Designing a nanobody against a bacterial nitroreductase domain-containing protein

A phenylalanine on a long loop marks the binding site on this target, a bacterial nitroreductase domain-containing protein. The starting nanobody (VHH) rests its framework against that ring, runs part of CDR3 along the loop, and reaches the neighbouring helices with its CDRs. All structures and outcomes here are model predictions, untested by experiment.

Target sequence: MDIDDIIKSRRSIRAFLEKDVSPVIVKECLDAAIWAPSATNQQPWEFIIVGGNELKNISEIVTNNFPSRMQEGDSFPEIPEENQKRQEEIFTAVAEAAQKDGMDGAAVFQNSLCFFSAPAAVFFVSYSGCDTQCLLSIGAAVENFLLSAHSKGLGTCWLGIPLVCADDIANYLNLPKTKQLIAAVAVGYPDKSKEINNFKRPRTPAEELSKWIGFRKE

Starting nanobody: QLQLQESGPGLVKPSETLSLTCTVSGGSVDSFYFLWGWIRQPPGKGLEWIGHIFNRENTNYNPSLENRVTISVDTSKNQFSLKLSSVTAADTAVYYCARRGIRILGRSSHLVRGQGTLVTVSS

In silico complex, binder last:
């Protein structure tokens, strides 16, 4: 499969087969992840791979603590109208796909708290005080992991919602105070029969997001 | 296009209950990725969050107000509401309804808000 085909066909997978994922194939994806560029080559990423009953325990912790971890801040930044429209488009598409699978949106959300029942999750960890350059570097490593997994027939989902409980997860994993969770990725074999895995993702064309300076028209 | 519109009385007597409704158009209050909430700005002061409701039932209120605040959702009308009991002159403010993303890893989420409505607490 061409690299562009892999990039363009990667999807967030929200329904997984019960089939276990081998540590060998996950390690191969981690071997790809470390080839991400990083600011000053600092390689600020560490990986904690969790499966089986340990992931079930984390899922229970997230589900039980999530309501009490939602907090408001004193900052009120507003989202630009263009970005609001893109949010509404994806949430509408997700809701429609869920309905075709016999689920409502509440079920999709609740399933995200338990990593969509994936057999494994990878937690990306960095040092405390990880700044913007460090976060960008880790994002590149995560994307490499996702693409490598997809090329090997695995499905992934880069999850934000469980990290509302990031401190609870870190405590469970005995993560030292010098480290922090940055990203969480569910990993498993996709259930290809589910519309939630197959719906067309909206994408604003690159042309609409681009400004070309210093080029001549042909 | 998502729009939020506040409605309710602009004048409330002390000790009574302030009651506001937010009508949502161009989107659904039954979305599971957003917090639906209220913020206010007293005269000459900054914005203060009041509280939010998530997934129709999970509420979080500003601790300074929590004994007096109720936020609820009516999915059939695509609305959510604020009730603030036992008001005093200190509750005079411009009240805004808002949709906000879930805060993850301590980072502020961005919001969409209404135009605001002035509520005056006076005899």
């Amino acid at each position: 499969m061409d690299i562009d085909d892999i990039i363009k066909s990667r999807r967030s997978i929200r329904a997984f087969l019960e089939k276990d994922v081998s540590p060998v194939i996950v390690k191969e994806c981690l071997d790809a992840a470390i080839w991400a560029p990083s600011a000053t080559n600092q390689q600020p990423w560490e990986f904690i791979i969790v499966g089986g009953n340990e992931l079930k325990n984390i899922s229970e912790i997230v589900t039980n603590n999530f309501p009490s971890r939602m907090q408001e801040g004193d900052s009120f930044p507003e989202i630009p109208e263009e970005n609001q429209k893109r949010q509404e488009e994806i949430f509408t598409a997700v809701a429609e796909a869920a309905q075709k699978d016999g689920m409502d949106g509440a079920a999709v959300f609740q399933n995200s708290l338990c990593f969509f029942s994936a057999p494994a999750a990878v937690f990306f960890v960095s040092y405390s005080g990880c700044d913007t350059q460090c976060l960008l570097s880790i994002g590149a490593a995560v994307e490499n992991f996702l693409l490598s997994a997809h090329s090997k027939g695995l499905g992934t989902c880069w999850l934000g919602i469980p990290l509302v409980c990031a401190d609870d997860i870190a405590n469970y994993l005995n993560l030292p105070k010098t480290k922090q969770l940055i990203a969480a990725v569910a990993v498993g074999y996709p259930d290809k029969s589910k519309e939630i895995n197959n719906f067309k993702r909206p994408r604003t064309p690159a042309e609409e997001l681009s400004k070309w300076i210093g080029f001549r028209k042909e | 296009q998502l729009q939020l519109q506040e409605s309710g009385p602009g004048l409330v007597k002390p000790s009574e209950t302030l009651s506001l409704t937010c009508t949502v158009s161009g989107g659904s209050v039954d979305s599971f990725y957003f917090l639906w909430g209220w913020i206010r700005q007293p005269p000459g002061k900054g914005l203060e969050w009041i509280g939010h409701i998530f997934n129709r039932e999970n509420t979080n209120y500003n601790p300074s107000l929590e004994n007096r605040v109720t936020i609820s959702v009516d999915t059939s009308k695509n609305q959510f509401s604020l009730k603030l009991s036992s008001v005093t002159a200190a509750d005079t403010a411009v009240y805004y309804c808002a949709r906000r993303g879930i805060r993850i890893l301590g980072r502020s989420s961005h919001l969409v808000r209404g135009q605001g409505t002035l509520v005056t607490v006076s005899s």

Residues are numbered sequentially along each chain, not by an antibody scheme. Every swap is made in the binder, and each trial is compared with the parent, the best design up to that point.

1. Two CDR3 swaps, arginine 100 to glutamine and leucine 111 to valine, score above the starting design. Arg100 forms a salt bridge with target Glu72 and a hydrogen bond to the backbone of target Ser75, whereas Gln100 only grazes the loop. Glu72 also loses binder His52 but gains a hydrogen bond from binder Ser109. Val111, like the leucine, lies against target Phe76 and Glu78 and pairs its backbone with target Pro77 and Ile79. The rearrangement around Glu72 may be the benefit, though neither swap is tested alone. Both are carried forward.

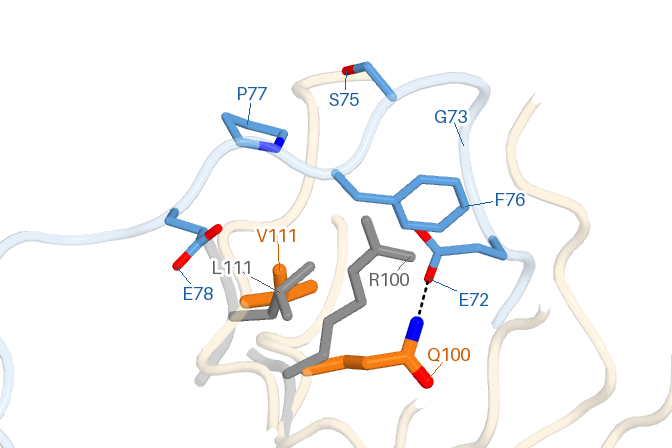
Arginine 100 to glutamine and leucine 111 to valine beside target Glu72, Ser75, Phe76 and Glu78, with old side chains gray, new ones orange and target residues blue. Each close-up shows one of several predicted models, with close polar atoms joined by dashes; the text counts only contacts that most of the models share.

2. Glycine 26 to lysine in CDR1, with phenylalanine 54 to alanine in CDR2, is predicted to diminish binding. Gly26 only brushes target Glu88, and Lys26 finds no lasting partner. Phe54 sits against a hydrophobic patch of target Phe66, Met70 and Phe109, which alanine does not reach. Uncovering that patch is the likelier cost, although the lysine may contribute. The parent stays.

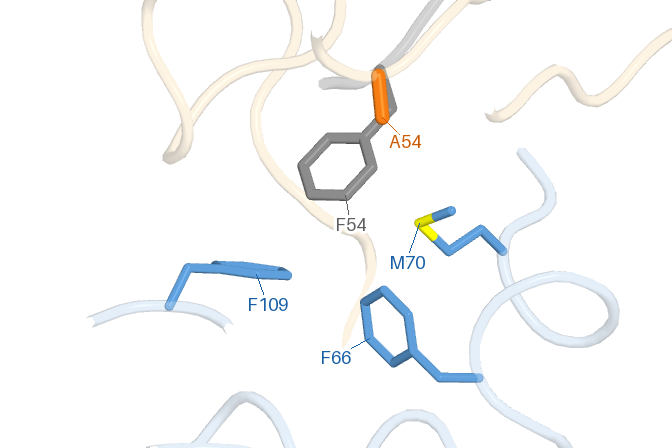
Phenylalanine 54 to alanine, with target Phe66, Met70 and Phe109.

3. Phenylalanine 32 to tryptophan, in CDR1, is superior by the score. The phenylalanine touches target Gly105, Ala106 and Phe109, and the tryptophan keeps Gly105 and Ala106. Such small residues leave a helix surface open, and the broader indole ring may cover it better. Elsewhere, binder His52 gains a hydrogen bond to the backbone of target Met70 and binder Trp49 meets target Gln71, while binder Phe54 leaves target Phe66, so the gain could be partly indirect. This design becomes the parent.

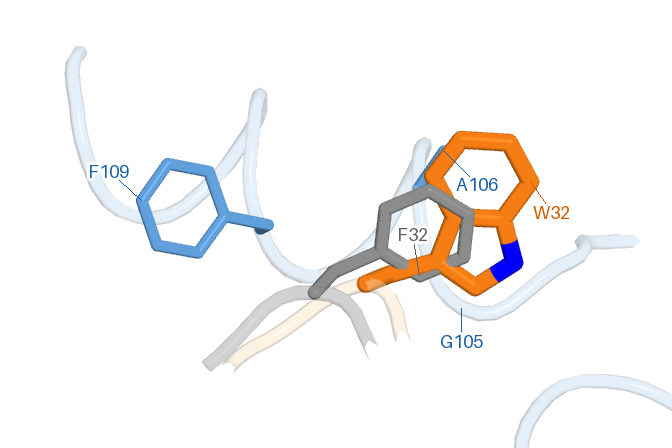
Phenylalanine 32 to tryptophan, with target Gly105, Ala106 and Phe109.

4. Asparagine 60 to threonine in CDR2, with valine 111 to lysine in CDR3, scores far below the parent. Asn60 hydrogen-bonds to the backbone of target Pro67 and touches target Met70, while Val111 lies along the target loop at Phe76. The variant cannot be placed reliably on the target, so its contacts are unknown. Threonine may be too short for the hydrogen bond, and a charged lysine may sit poorly against the aromatic ring, despite nearby target Glu78. Neither swap is kept.

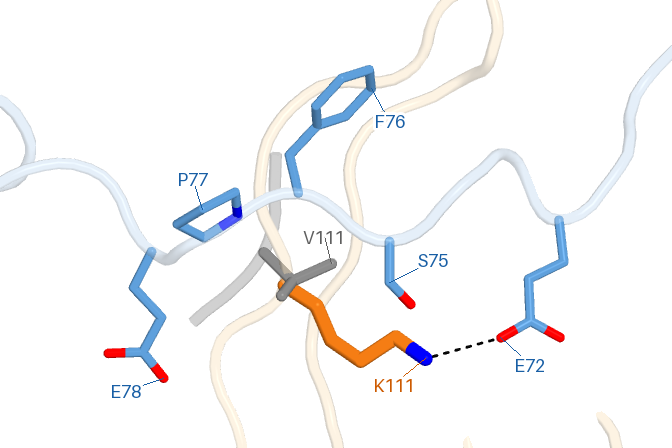
Valine 111 to lysine, with target Phe76, Pro77 and Glu78.

5. The CDR1 swaps glycine 26 to alanine and tryptophan 32 to arginine are predicted to diminish binding sharply. Ala26 has no stable contact. Arg32 leaves target Gly105 and Ala106 to lie along Phe91, Thr92 and Ala95, with a backbone hydrogen bond to target Glu88. Binder Phe34 also loses target Gln87, and binder Asn60 loses target Met70. A flexible, charged chain is probably a poor substitute for a flat ring here, though its effect is not isolated. The parent is unchanged.

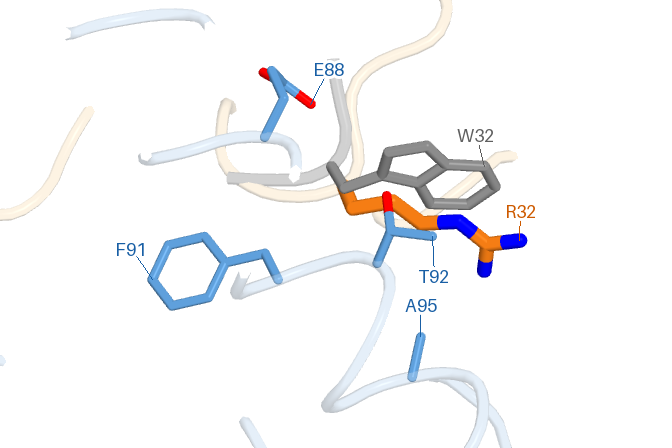
Tryptophan 32 to arginine, with the old binder laid onto the new pose beside target Glu88, Phe91, Thr92 and Ala95.

6. Histidine 52 to lysine, in CDR2, is far inferior by the score. His52 rests on target Met70 and hydrogen-bonds to its backbone. With lysine, no dependable arrangement of the complex emerges. This single swap suggests that the compact ring supplies a shape and bonding geometry that a long, charged chain cannot, even near an acidic loop. His52 stays.

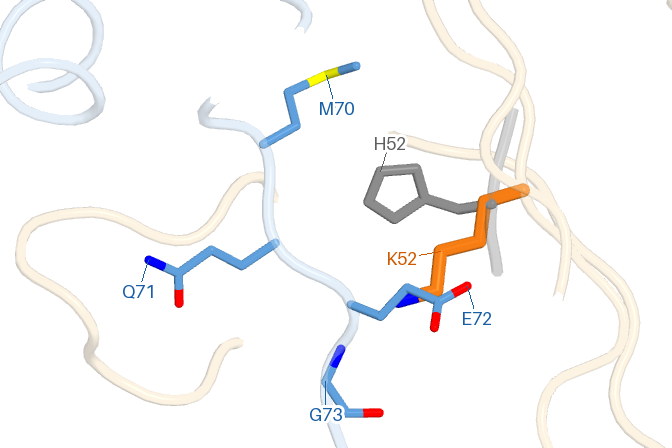
Histidine 52 to lysine, with target Met70, Gln71 and Glu72.

7. With valine 112 to alanine in CDR3, the design scores below the parent. Both side chains touch target Gln84, but alanine offers less surface. Binder His52 and Asn60 also lose their hydrogen bonds to the target backbone, although binder Leu35 gains contact with target Met70. The branched valine may help seat the nanobody so that those bonds can form. The swap is dropped.

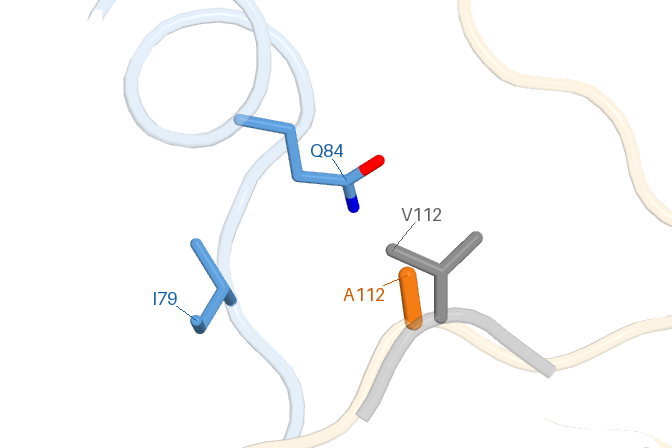
Valine 112 to alanine, with target Ile79 and Gln84.

8. Serine 108 to isoleucine, in CDR3, is predicted to diminish binding greatly. Ser108 sits against target Ser75 and hydrogen-bonds to its backbone. Isoleucine, which has no hydroxyl, meets target Phe76 instead, and the nanobody shifts on the target. Binder Trp32 gains target Val108 but loses Ala106, while binder Tyr33 and Phe34 lose target Phe109 and Gln87 respectively. A bulky, branched residue seems not to fit this close to the loop. The parent stands.

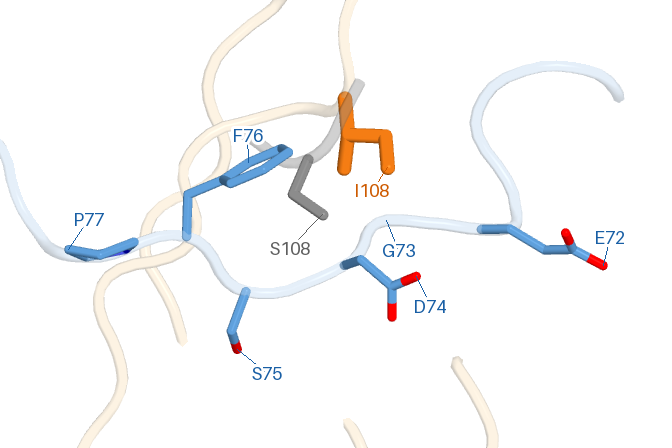
Serine 108 to isoleucine, with the target loop from Glu72 to Pro77.

9. Tyrosine 33 to phenylalanine in CDR1, with serine 108 to leucine in CDR3, is inferior by the score. Tyr33 touches target Phe91, Phe109 and Ile161, whereas Phe33 keeps only Phe91. Leu108 lies against target Pro77 and lacks the serine's hydrogen bond, and binder His52 loses its bond to target Met70. Either missing hydroxyl could matter, and the result agrees with trial 8 in suggesting a small polar residue at 108. Neither swap is carried forward.

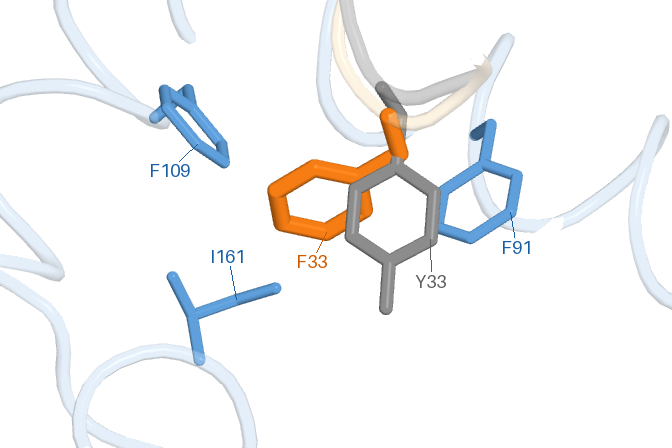
Tyrosine 33 to phenylalanine, with target Phe91, Phe109 and Ile161.

10. Serine 31 to leucine in CDR1, with phenylalanine 54 to leucine in CDR2, is predicted to boost binding. Ser31 has no regular partner, but Leu31 reaches target Glu88 and Phe91. Leu54 keeps target Phe109 and trades Met70 for Phe66, so unlike alanine it still covers the hydrophobic patch. Binder Trp32 gives up target Ala106 but gains Val108 and a hydrogen bond to the backbone of target Phe91. Added nonpolar contact around Phe91 is a plausible cause, though the credit cannot be divided. Both swaps enter the parent.

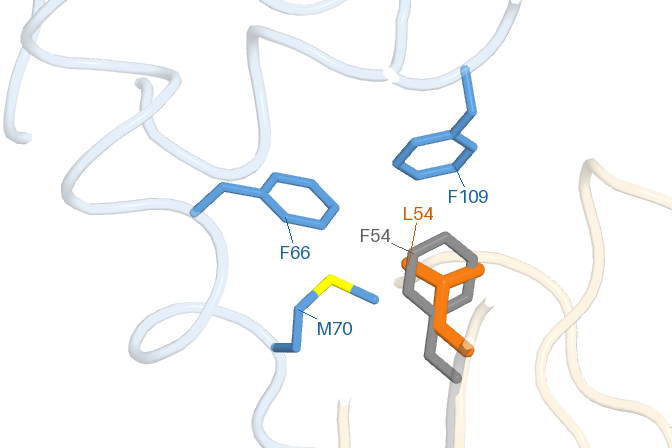
Phenylalanine 54 to leucine, with target Phe66, Met70 and Phe109.

11. Arginine 56 to glycine, in CDR2, scores about level with the parent. Neither residue holds a contact with the target, which probably explains why removing a large, charged side chain matters so little. The parent keeps Arg56.

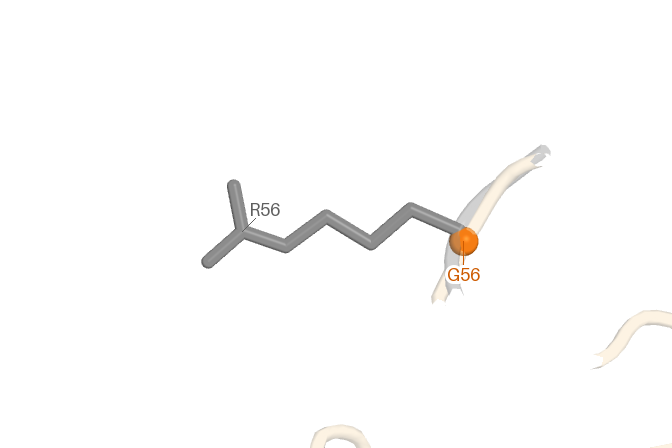
Arginine 56 to glycine, with no target residue close enough to be drawn.

12. Phenylalanine 34 to histidine in CDR1 and asparagine 55 to valine in CDR2 together score far below the parent. His34 keeps target Phe91 but loses Gln87, and Val55 gives up the asparagine's contact with target Ala106. Binder Trp32 loses its hydrogen bond to Phe91, and a new salt bridge from binder Arg56 to target Asp104 does not compensate. The smaller, more polar ring may weaken the packing around Phe91, but either swap could be responsible. Both are dropped.

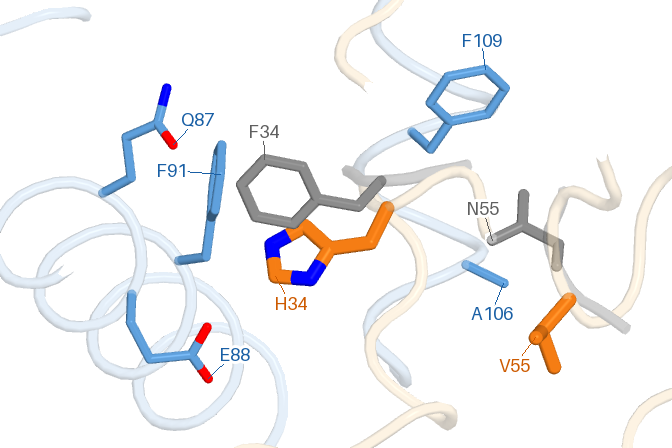
Phenylalanine 34 to histidine and asparagine 55 to valine, with target Gln87, Phe91 and Ala106.

13. Asparagine 58 to isoleucine, in CDR2, is predicted to leave binding about the same. Asn58 has no consistent contact, while Ile58 touches target Pro67. The new contact may be too peripheral to bury much surface. The parent is retained.

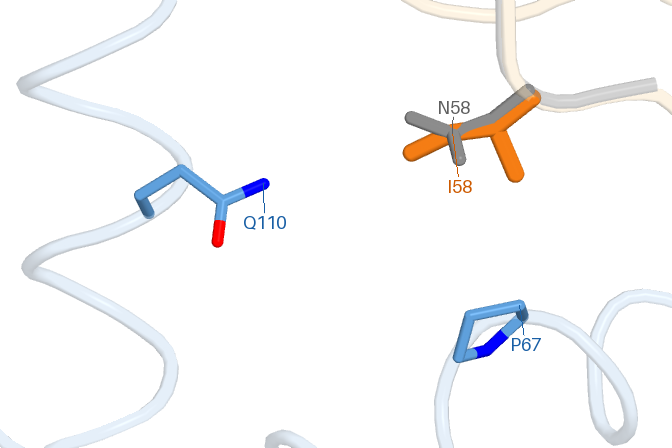
Asparagine 58 to isoleucine, with target Pro67 and Gln110.

14. Tryptophan 32 to glutamine in CDR1, with isoleucine 102 to aspartate in CDR3, is far inferior by the score. In the parent, Trp32 nestles among target Phe91, Val94, Gly105, Val108 and Phe109, and Ile102 meets target Met70, Phe109 and Ile161. The modelled complex of the variant is too uncertain to show new contacts. Both swaps put polar groups into largely hydrophobic surroundings, where burying the aspartate's charge would probably be especially costly. Neither is kept.

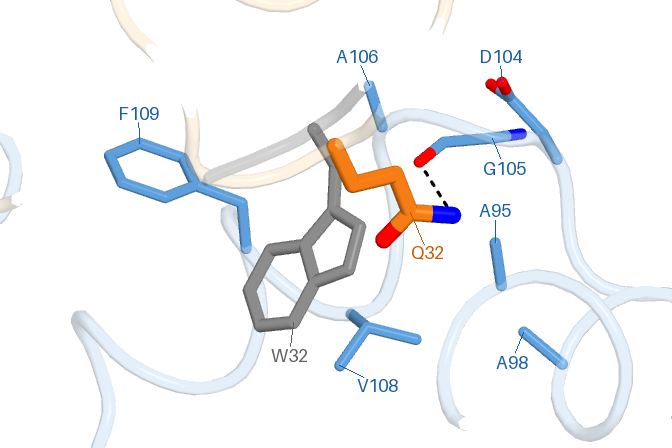
Tryptophan 32 to glutamine, with target Gly105, Ala106, Val108 and Phe109.

15. Leucine 35 to histidine in CDR1, with leucine 54 to phenylalanine in CDR2, scores below the parent. Position 35 touches target Met70 either way. Phe54 keeps target Phe66 but exchanges Phe109 for Met70, which binder His52 now also rests against. These modest changes do not clearly explain the result, though histidine may suit the nonpolar methionine less well than leucine does. The parent stays.

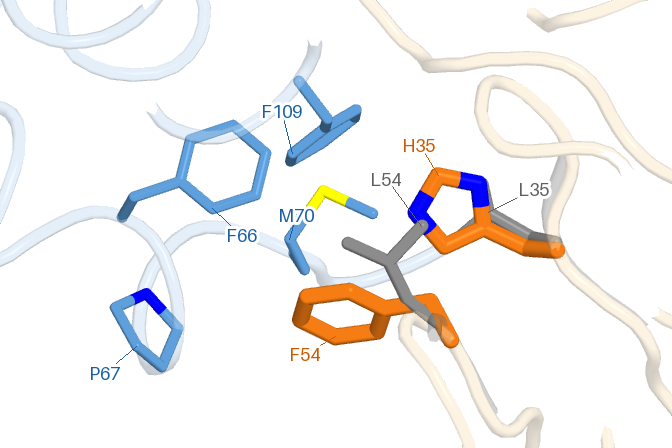
Leucine 35 to histidine and leucine 54 to phenylalanine, with target Phe66, Met70 and Phe109.

The best design overall comes from trial 10. It carries Leu31, Trp32, Leu54, Gln100 and Val111, scores far above the starting nanobody, and has a confidently predicted interface.

Final nanobody: QLQLQESGPGLVKPSETLSLTCTVSGGSVDLWYFLWGWIRQPPGKGLEWIGHILNRENTNYNPSLENRVTISVDTSKNQFSLKLSSVTAADTAVYYCARQGIRILGRSSHVVRGQGTLVTVSS

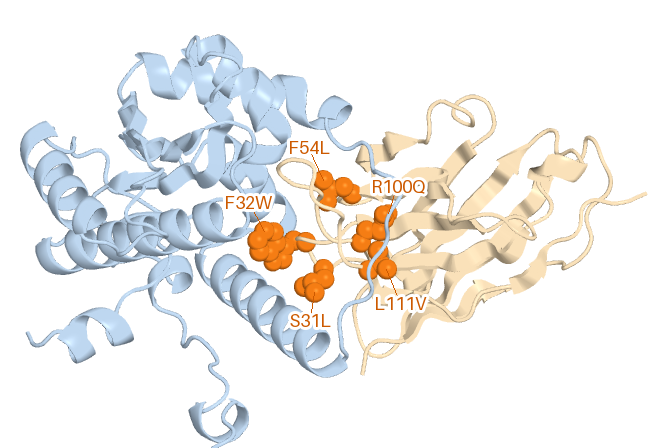
The whole final complex, with the target pale blue, the binder pale orange and side chains that differ from the start as orange spheres.

Over the target's helices, the predictions favor hydrophobic cover for Phe66, Phe91, Phe109 and Ile161. The binder supplies it with tryptophan at 32, aromatic rings at 33 and 34, and sizeable aliphatic side chains at 31, 54 and 102. Of these, only the tryptophan is supported by a swap made alone.

Around the target's loop, they favor close fit and hydrogen bonds to the backbone: histidine at binder position 52, asparagine at 60, a small serine at 108 and valine at 111, with valine at 112 beside it. Some modelled contacts are never varied, so their weight is unknown. These include binder Ile39, Leu47 and Trp49 around target Phe76, binder Ile104 and Leu105 on target Leu163, and salt bridges from binder Arg99 and Arg113 to target Glu88 and Glu78.

Binder positions 56 and 58 appear tolerant. The predictions argue against lysine at 52, bulky aliphatic residues at 108 and trimming 112 to alanine. On the weaker evidence of paired swaps, they also disfavor alanine at 54 and charged or strongly polar replacements at 32, 34, 35, 102 and 111.